The target is the putative transcriptional regulator YdaS from Escherichia coli.

Target sequence: MKKENYSFKQACAVVGGQSAMARLLGVSPPSVNQWIKGVRQLPAERCPAIERATRGEVLCEELRPDIDWSYLRRSACCSQNMSVKQLNDSNKSSFDHT

Starting antibody Fv, numbered sequentially along each chain: VH: QVQLQESGPGLVKPSETLSLTCTVSGFSISSSKLHWVRQAPGKGLEWLGVILPGGRTNYNTPFTSRLTISVDTSKNQFSLKLSSVTAADTAVYYCARRDGHTLDHWGQGTLVTVSS VL: EIVLTQSPDFQSVTPKEKVTITCRASQSVDDFLHWYQQKPDQSPKLLIKHASELLSGIPSRFSGSGSGTDFTLTINSLEAEDAATYYCQQSYGLLWTFGQGTKLEIK

This is the structural model for those sequences.
Amino acid sequence: MKKENYSFKQACAVVGGQSAMARLLGVSPPSVNQWIKGVRQLPAERCPAIERATRGEVLCEELRPDIDWSYLRRSACCSQNMSVKQLNDSNKSSFDHT
Amino acid sequence: QVQLQESGPGLVKPSETLSLTCTVSGFSISSSKLHWVRQAPGKGLEWLGVILPGGRTNYNTPFTSRLTISVDTSKNQFSLKLSSVTAADTAVYYCARRDGHTLDHWGQGTLVTVSS
Amino acid sequence: EIVLTQSPDFQSVTPKEKVTITCRASQSVDDFLHWYQQKPDQSPKLLIKHASELLSGIPSRFSGSGSGTDFTLTINSLEAEDAATYYCQQSYGLLWTFGQGTKLEIK
Repeated sequence: MKKENYSFKQACAVVGGQSAMARLLGVSPPSVNQWIKGVRQLPAERCPAIERATRGEVLCEELRPDIDWSYLRRSACCSQNMSVKQLNDSNKSSFDHT
Repeated sequence: QVQLQESGPGLVKPSETLSLTCTVSGFSISSSKLHWVRQAPGKGLEWLGVILPGGRTNYNTPFTSRLTISVDTSKNQFSLKLSSVTAADTAVYYCARRDGHTLDHWGQGTLVTVSS
Repeated sequence: EIVLTQSPDFQSVTPKEKVTITCRASQSVDDFLHWYQQKPDQSPKLLIKHASELLSGIPSRFSGSGSGTDFTLTINSLEAEDAATYYCQQSYGLLWTFGQGTKLEIK
């Protein structure tokens, strides 16, 4: 029996349903349904957008627990400055991916 | 072993701010979703709100202007402040930890009475 | 806001009988409906998650069913220790709510 992705199912509920999630992600509703049902694995690259869309109610770590998100958050997410001050108005600071 | 314990003044005067702290142990507070729930004497449970990893909060609609939930990771504590209290805010206040979509561990609760 | 309405508010029951408590949601919550037990002077205790998943350590006489808007908690052969107030709670969306509670007393 295929196991449902309850965390992604929750994320869909948080944003207003499967159709709302499909619109937010720019994908078809059948793709969303397949990810909920576990027929296809939810792509890891979609998880940050889902976490943002749920405003943190559902985390990448919950959506794909098999991925080492702690590594990705330290090495990728903390490389900020690009929008603000890498160039110049910047001083900032060590963490700005709020 | 997961533990949560509420603390704070048991008596608060009307119009003042109710302030409670929940001290936790046995889990990582910074990666947890942490809730406050209250129960007026003889009444049912009322969800107040949650603080999520990263500090974002969601508050129950009646409390959005009065409630603040915050976390202090260095002390293993998270807190509740409810401003402008009235007698209607008299309740037992519980802190609780979320696991998935439910509250799997609760503090023992602390009674706060709002009275002159 | 999703309102959860429990029935009955109160029930006095005889040990070993079957007890049924219902929870009705004002809109669909799928299976994001959970049941808690609260004994006098104690914190609530989670019994069932996702409508029907019994937590480890909870006696098998407890069961839950339903999806969408109509949910049921069943106690098969009530025991004296089951005297408590029972709450349903929904976690659909961002704003959580509890039902008003059902108090069970033993005759």

All structures and binding outcomes described here are computed predictions rather than measurements.

With light-chain D30S, the predicted hold of the binder on the target is about the same as that of the starting design. In CDR-L1, light-chain D30 forms a salt bridge with target K9, and serine replaces this with a hydrogen bond to the same lysine. Elsewhere, heavy-chain S28 and S30 gain hydrogen bonds to the backbone of target N91 and N88, respectively. These interactions may together make up for the lost charge pair. The starting design remains the template, the best design so far, on which the next step is built.

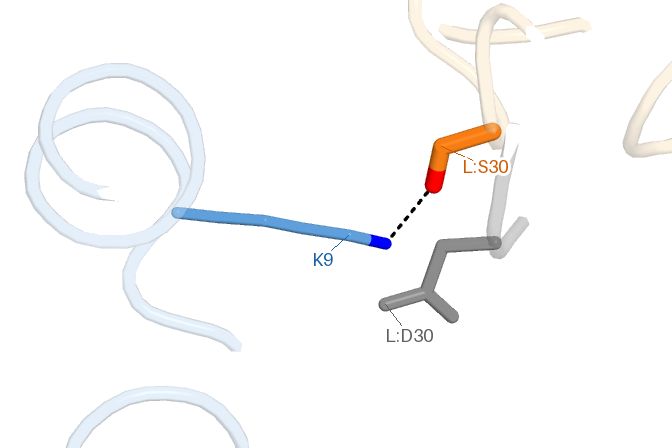
Light-chain D30S beside target K9, with the old side chain in gray, the new one in orange and the target residue in blue. Each close-up shows one of several predicted models, with close polar atoms joined by dashes; only those that persist from model to model count as bonds in the text.

For heavy-chain K33N, the direction of predicted binding is steeply downward. Heavy-chain K33, in CDR-H1, hydrogen-bonds to the backbone of target E57, lies against target L59 and forms a salt bridge with target E62. Asparagine is shorter and uncharged, so it probably cannot serve all these roles. The variant cannot be placed reliably on the target, which leaves its contacts uncertain, and the template keeps lysine.

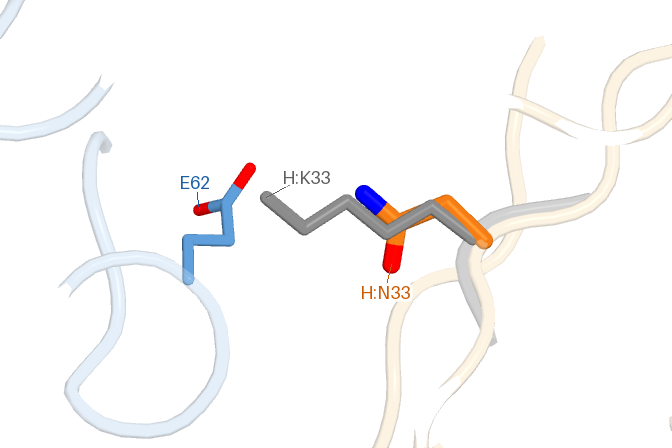
Heavy-chain K33N and target E62, with the old binder superimposed on the new pose.

Light-chain D30G is likely, relative to the template, to be detrimental to binding. The salt bridge to target K9 disappears, and glycine makes no persistent contact in its place. Since serine keeps a hydrogen bond here and is tolerated, the position seems to need a polar partner for the lysine, although glycine may also make the loop too flexible. The substitution is dropped.

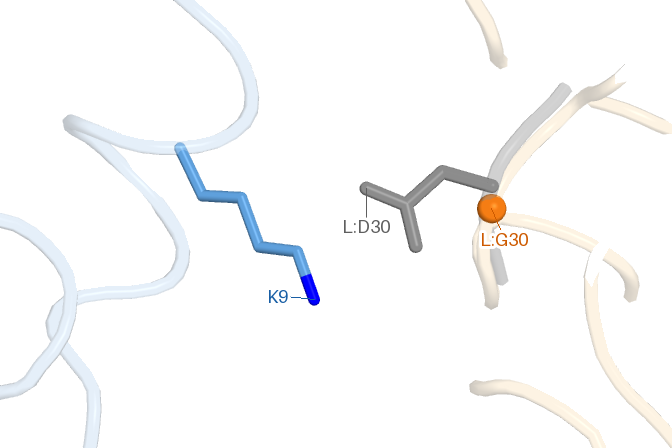
Light-chain D30G beside target K9.

Assuming the binder acquires heavy-chain T102S, the complex is expected to be about as stable as before. Neither threonine nor serine at this CDR-H3 position touches the target consistently, which may be why removing a methyl group matters so little. Light-chain D30 and F32 pick up packing against target K9 and Y6, respectively, without evident benefit. The template is unchanged.

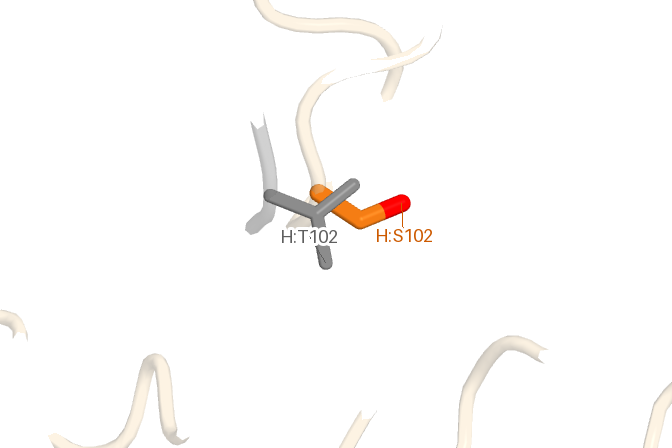
Heavy-chain T102S, with no target residue near enough to be drawn.

Within the binder, heavy-chain R56E + light-chain F32S slightly decreases predicted affinity for the target. Heavy-chain R56, in CDR-H2, rests against target R55 and hydrogen-bonds to its backbone, at the price of bringing like charges together. Glutamate forms a salt bridge instead, and heavy-chain T57 and N58 gain hydrogen bonds to the same arginine. In CDR-L1, light-chain F32 covers target K9 and Q10, whereas serine offers only a hydrogen bond to Q10. Target Y6 also loses its hydrogen bond with light-chain D31 and its packing with light-chain H50. The light-chain losses may outweigh the better charge pairing, but this step does not separate the two substitutions. Neither is kept.

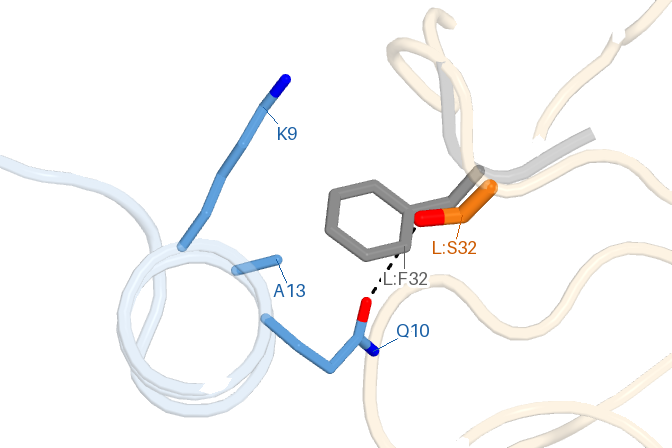
Light-chain F32S with target K9, Q10 and A13.

The computed binding outcome for heavy-chain H101N, compared with the template, is a gain. At this CDR-H3 position, histidine and asparagine both hydrogen-bond to target Q10 and pack against it, so the contacts do not explain the improvement. One possibility is that the small amide pairs with the glutamine in a better geometry. The variant with heavy-chain N101 becomes the template.

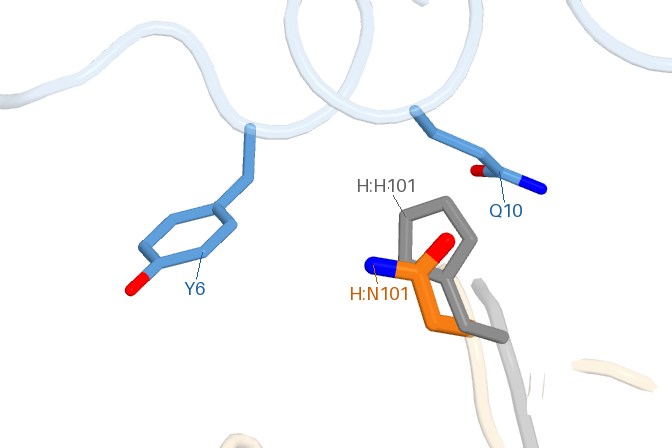
Heavy-chain H101N with target Y6 and Q10.

With heavy-chain N101Q, the modelled hold on the target loosens. Glutamine preserves the hydrogen bond and the packing with target Q10, but light-chain D31 no longer rests against target Y6. In this setting, the extra methylene group may nudge the neighboring loops out of their best fit. The template retains asparagine.

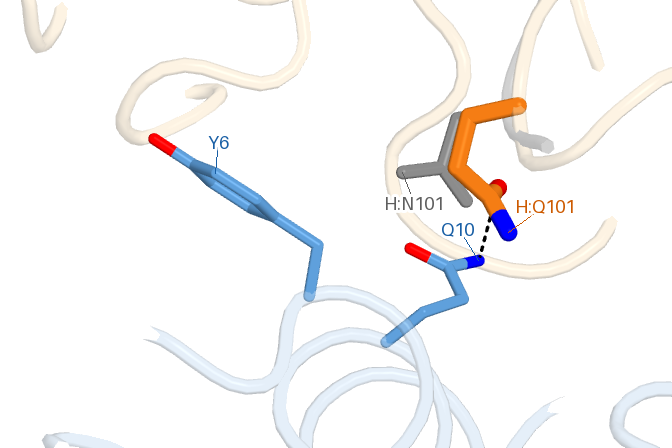
Heavy-chain N101Q with target Y6 and Q10.

For heavy-chain L52I + P53R, predicted binding moves downward. Both positions lie in CDR-H2, where isoleucine sits against target G56 and E57 as leucine does. Arginine keeps the proline's contact with target L59, adds a salt bridge with target E61 and hydrogen-bonds to the backbone of target T98, but it also presses against the positively charged target R73. That repulsion, the loss of proline's rigidity or the different branching of isoleucine could each contribute to the decline. The pair is discarded.

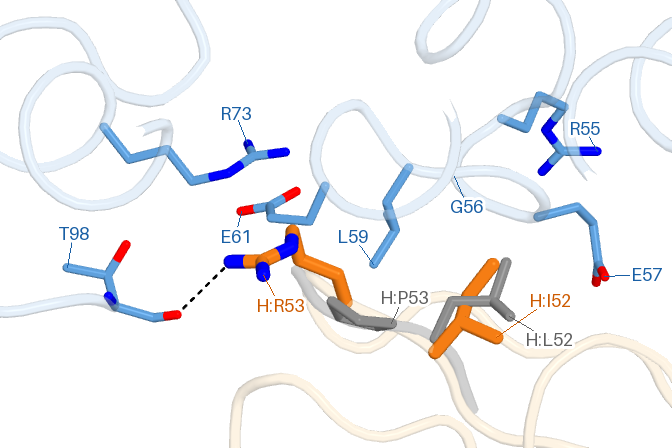
Heavy-chain L52I + P53R with target R55, G56, E57, L59, E61, R73 and T98.

Light-chain F32R is predicted to be strongly detrimental to binding relative to the template. The phenylalanine lies against target Y6, K9 and Q10. With arginine, the binder adopts a different pose, in which the new side chain meets target E51 and G56, forms a salt bridge with E51 and comes close to the like charge of target R73. A positive side chain is plausibly unwelcome beside target K9, and the alternative arrangement appears to be a poor replacement. The template stays as it is.

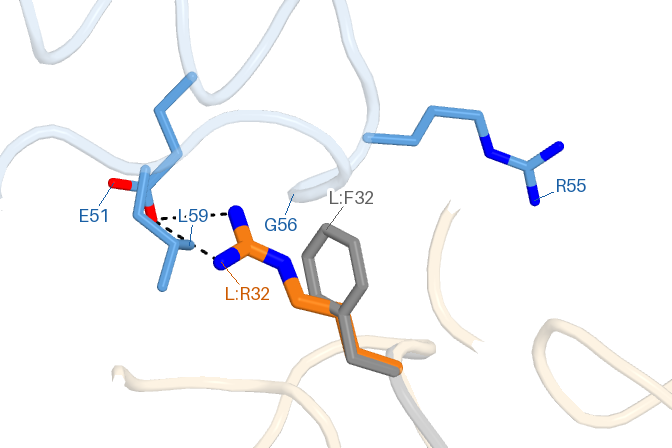
Light-chain F32R with target E51, R55, G56 and L59, the old binder overlaid on the new pose.

Should the binder acquire heavy-chain R56S + light-chain F32R, the complex is expected to be far less stable. Serine gives up the packing of heavy-chain R56 on target R55 and finds no lasting contact. The pose again changes, with light-chain R32 near target E51, G56 and R73 instead of target Y6, K9 and Q10. Because light-chain F32R alone behaves similarly, it is probably sufficient to explain the loss, and the serine provides no rescue. Neither substitution is carried forward.

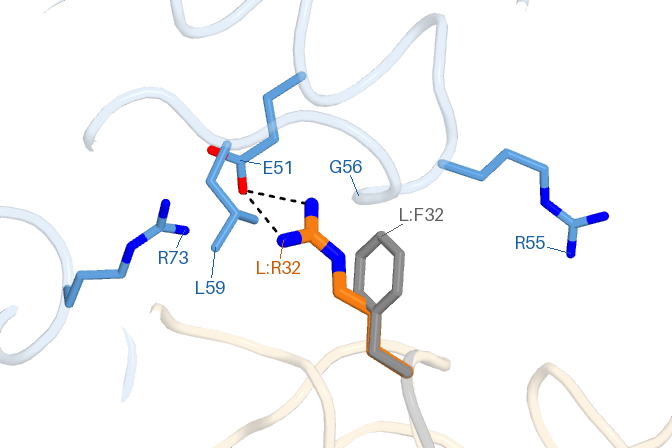
Light-chain F32R with target E51, R55, G56, L59 and R73, the old binder overlaid on the new pose.

The heavy-chain K33I substitution greatly decreases the binder's computed affinity for the target. Isoleucine could in principle supply hydrophobic contact with target L59, but its side chain can neither donate a hydrogen bond to the backbone of target E57 nor pair with target E62. As with asparagine, no trustworthy binding arrangement emerges. The failure of both a polar and a nonpolar replacement suggests that the reach and charge of lysine matter, and lysine is retained.

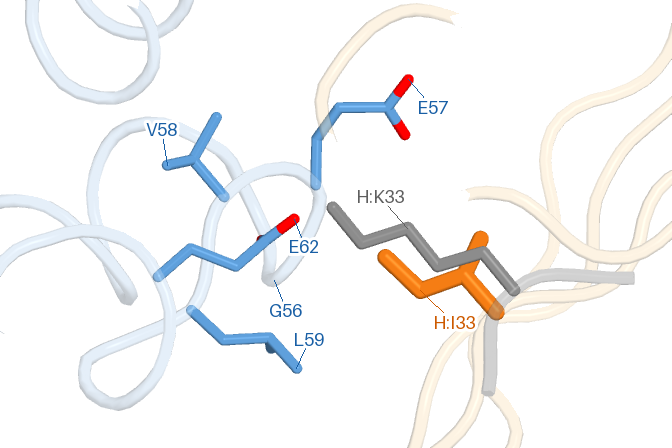
Heavy-chain K33I with target G56, E57, V58, L59 and E62.

The predicted binding outcome for heavy-chain G100Y + N101Q, set against the template, is a slight gain. Heavy-chain G100, in CDR-H3, only grazes target Q10, whereas tyrosine extends to lie against target E62. Heavy-chain Q101 still packs with target Q10 but lacks the asparagine's hydrogen bond in this model, and light-chain D31 again loses its packing with target Y6. Since heavy-chain N101Q alone is unfavorable on the same template, the benefit probably comes from the tyrosine, either through its added contact surface or by changing how the glutamine fits. Both substitutions enter the template.

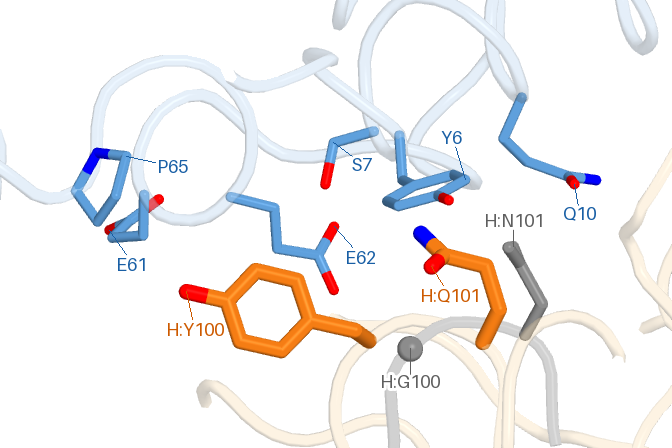
Heavy-chain G100Y + N101Q with target Y6, S7, Q10, E61, E62 and P65.

With heavy-chain P53V, the predicted hold on the target is essentially unchanged. Valine maintains the contact with target L59 and also reaches target T98, whose backbone hydrogen-bonds to that of heavy-chain G54. Heavy-chain R56 gains a hydrogen bond to the backbone of target R55, and light-chain D31 regains packing with target Y6. Target Q10, however, loses its packing with heavy-chain Q101 and its hydrogen bond to the backbone of light-chain S91. The gains and losses appear to cancel, and the template keeps proline.

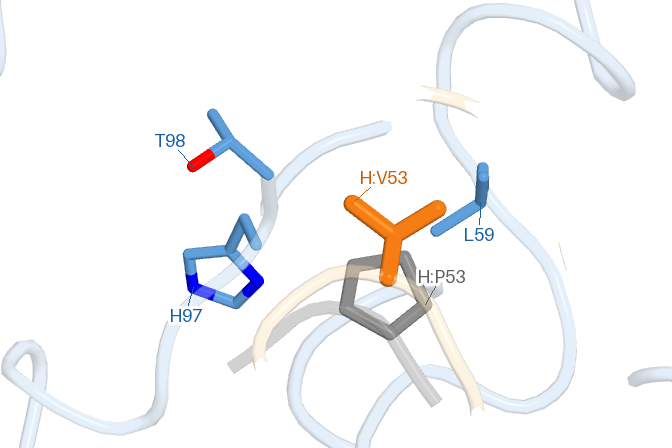
Heavy-chain P53V with target L59, H97 and T98.

For light-chain F32L, the direction of computed binding is upward. In the current template the phenylalanine contacts target K9 and Q10, while leucine reaches both and target Y6 as well. Light-chain D30 and D31 gain packing with target K9 and Y6, respectively, although the hydrogen bonds from light-chain D31 to target Y6 and from light-chain S91 to target Q10 are lost. Unlike serine or arginine, leucine keeps the position hydrophobic, and its smaller size may let CDR-L1 settle closer to the target helix. This variant becomes the template.

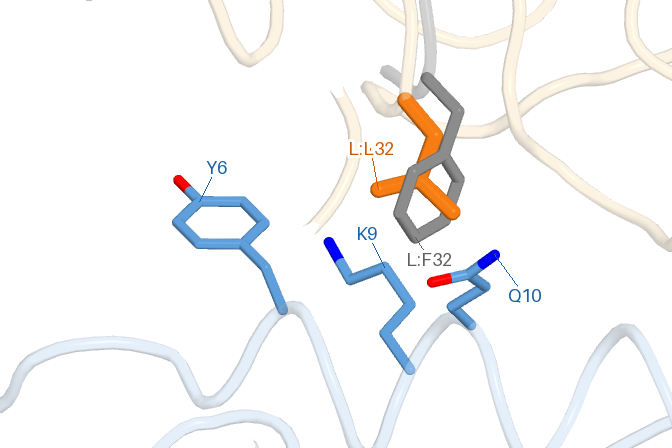
Light-chain F32L with target Y6, K9 and Q10.

The best design overall carries heavy-chain G100Y + heavy-chain H101Q + light-chain F32L relative to the starting design. It is predicted to bind far better than the start, and its interface is modelled with confidence. In this complex, heavy-chain Q101 lies against target Y6 and Q10 and hydrogen-bonds to target S7 and Q10.

Final sequence: VH: QVQLQESGPGLVKPSETLSLTCTVSGFSISSSKLHWVRQAPGKGLEWLGVILPGGRTNYNTPFTSRLTISVDTSKNQFSLKLSSVTAADTAVYYCARRDYQTLDHWGQGTLVTVSS VL: EIVLTQSPDFQSVTPKEKVTITCRASQSVDDLLHWYQQKPDQSPKLLIKHASELLSGIPSRFSGSGSGTDFTLTINSLEAEDAATYYCQQSYGLLWTFGQGTKLEIK

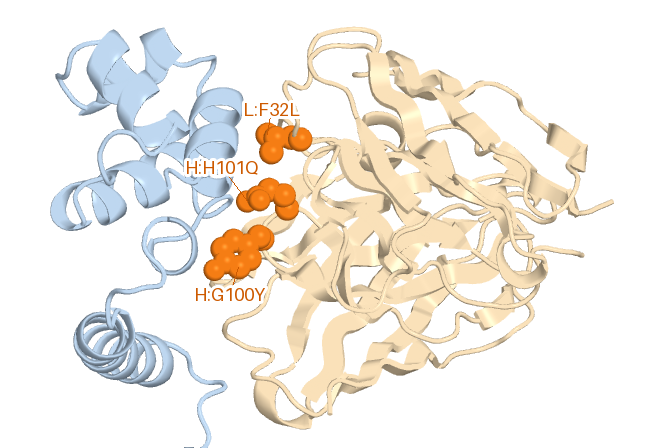
The whole final complex, with the target in pale blue, the binder in pale orange and the side chains that differ from the start as orange spheres.

The predictions favor a binder that engages two patches of YdaS. On the acidic patch around target E57 and E62, they favor lysine at heavy-chain 33, accompanied by heavy-chain R98 and N58 as salt-bridge and hydrogen-bond partners of target E57. A tyrosine at heavy-chain 100 probably adds useful packing on target E62. On the helix bearing target Y6, K9 and Q10, they favor a compact hydrophobic side chain such as leucine at light-chain 32, an acidic or hydrogen-bonding residue at light-chain 30, and an amide at heavy-chain 101, either asparagine or, alongside heavy-chain Y100, glutamine. Light-chain D31, H50, Y92 and L94 complete the contacts along this helix, though alternatives there are untested. The predictions disfavor shorter, uncharged residues at heavy-chain 33 and arginine at light-chain 32 most strongly, followed by glycine at light-chain 30 and the heavy-chain L52I + P53R pair.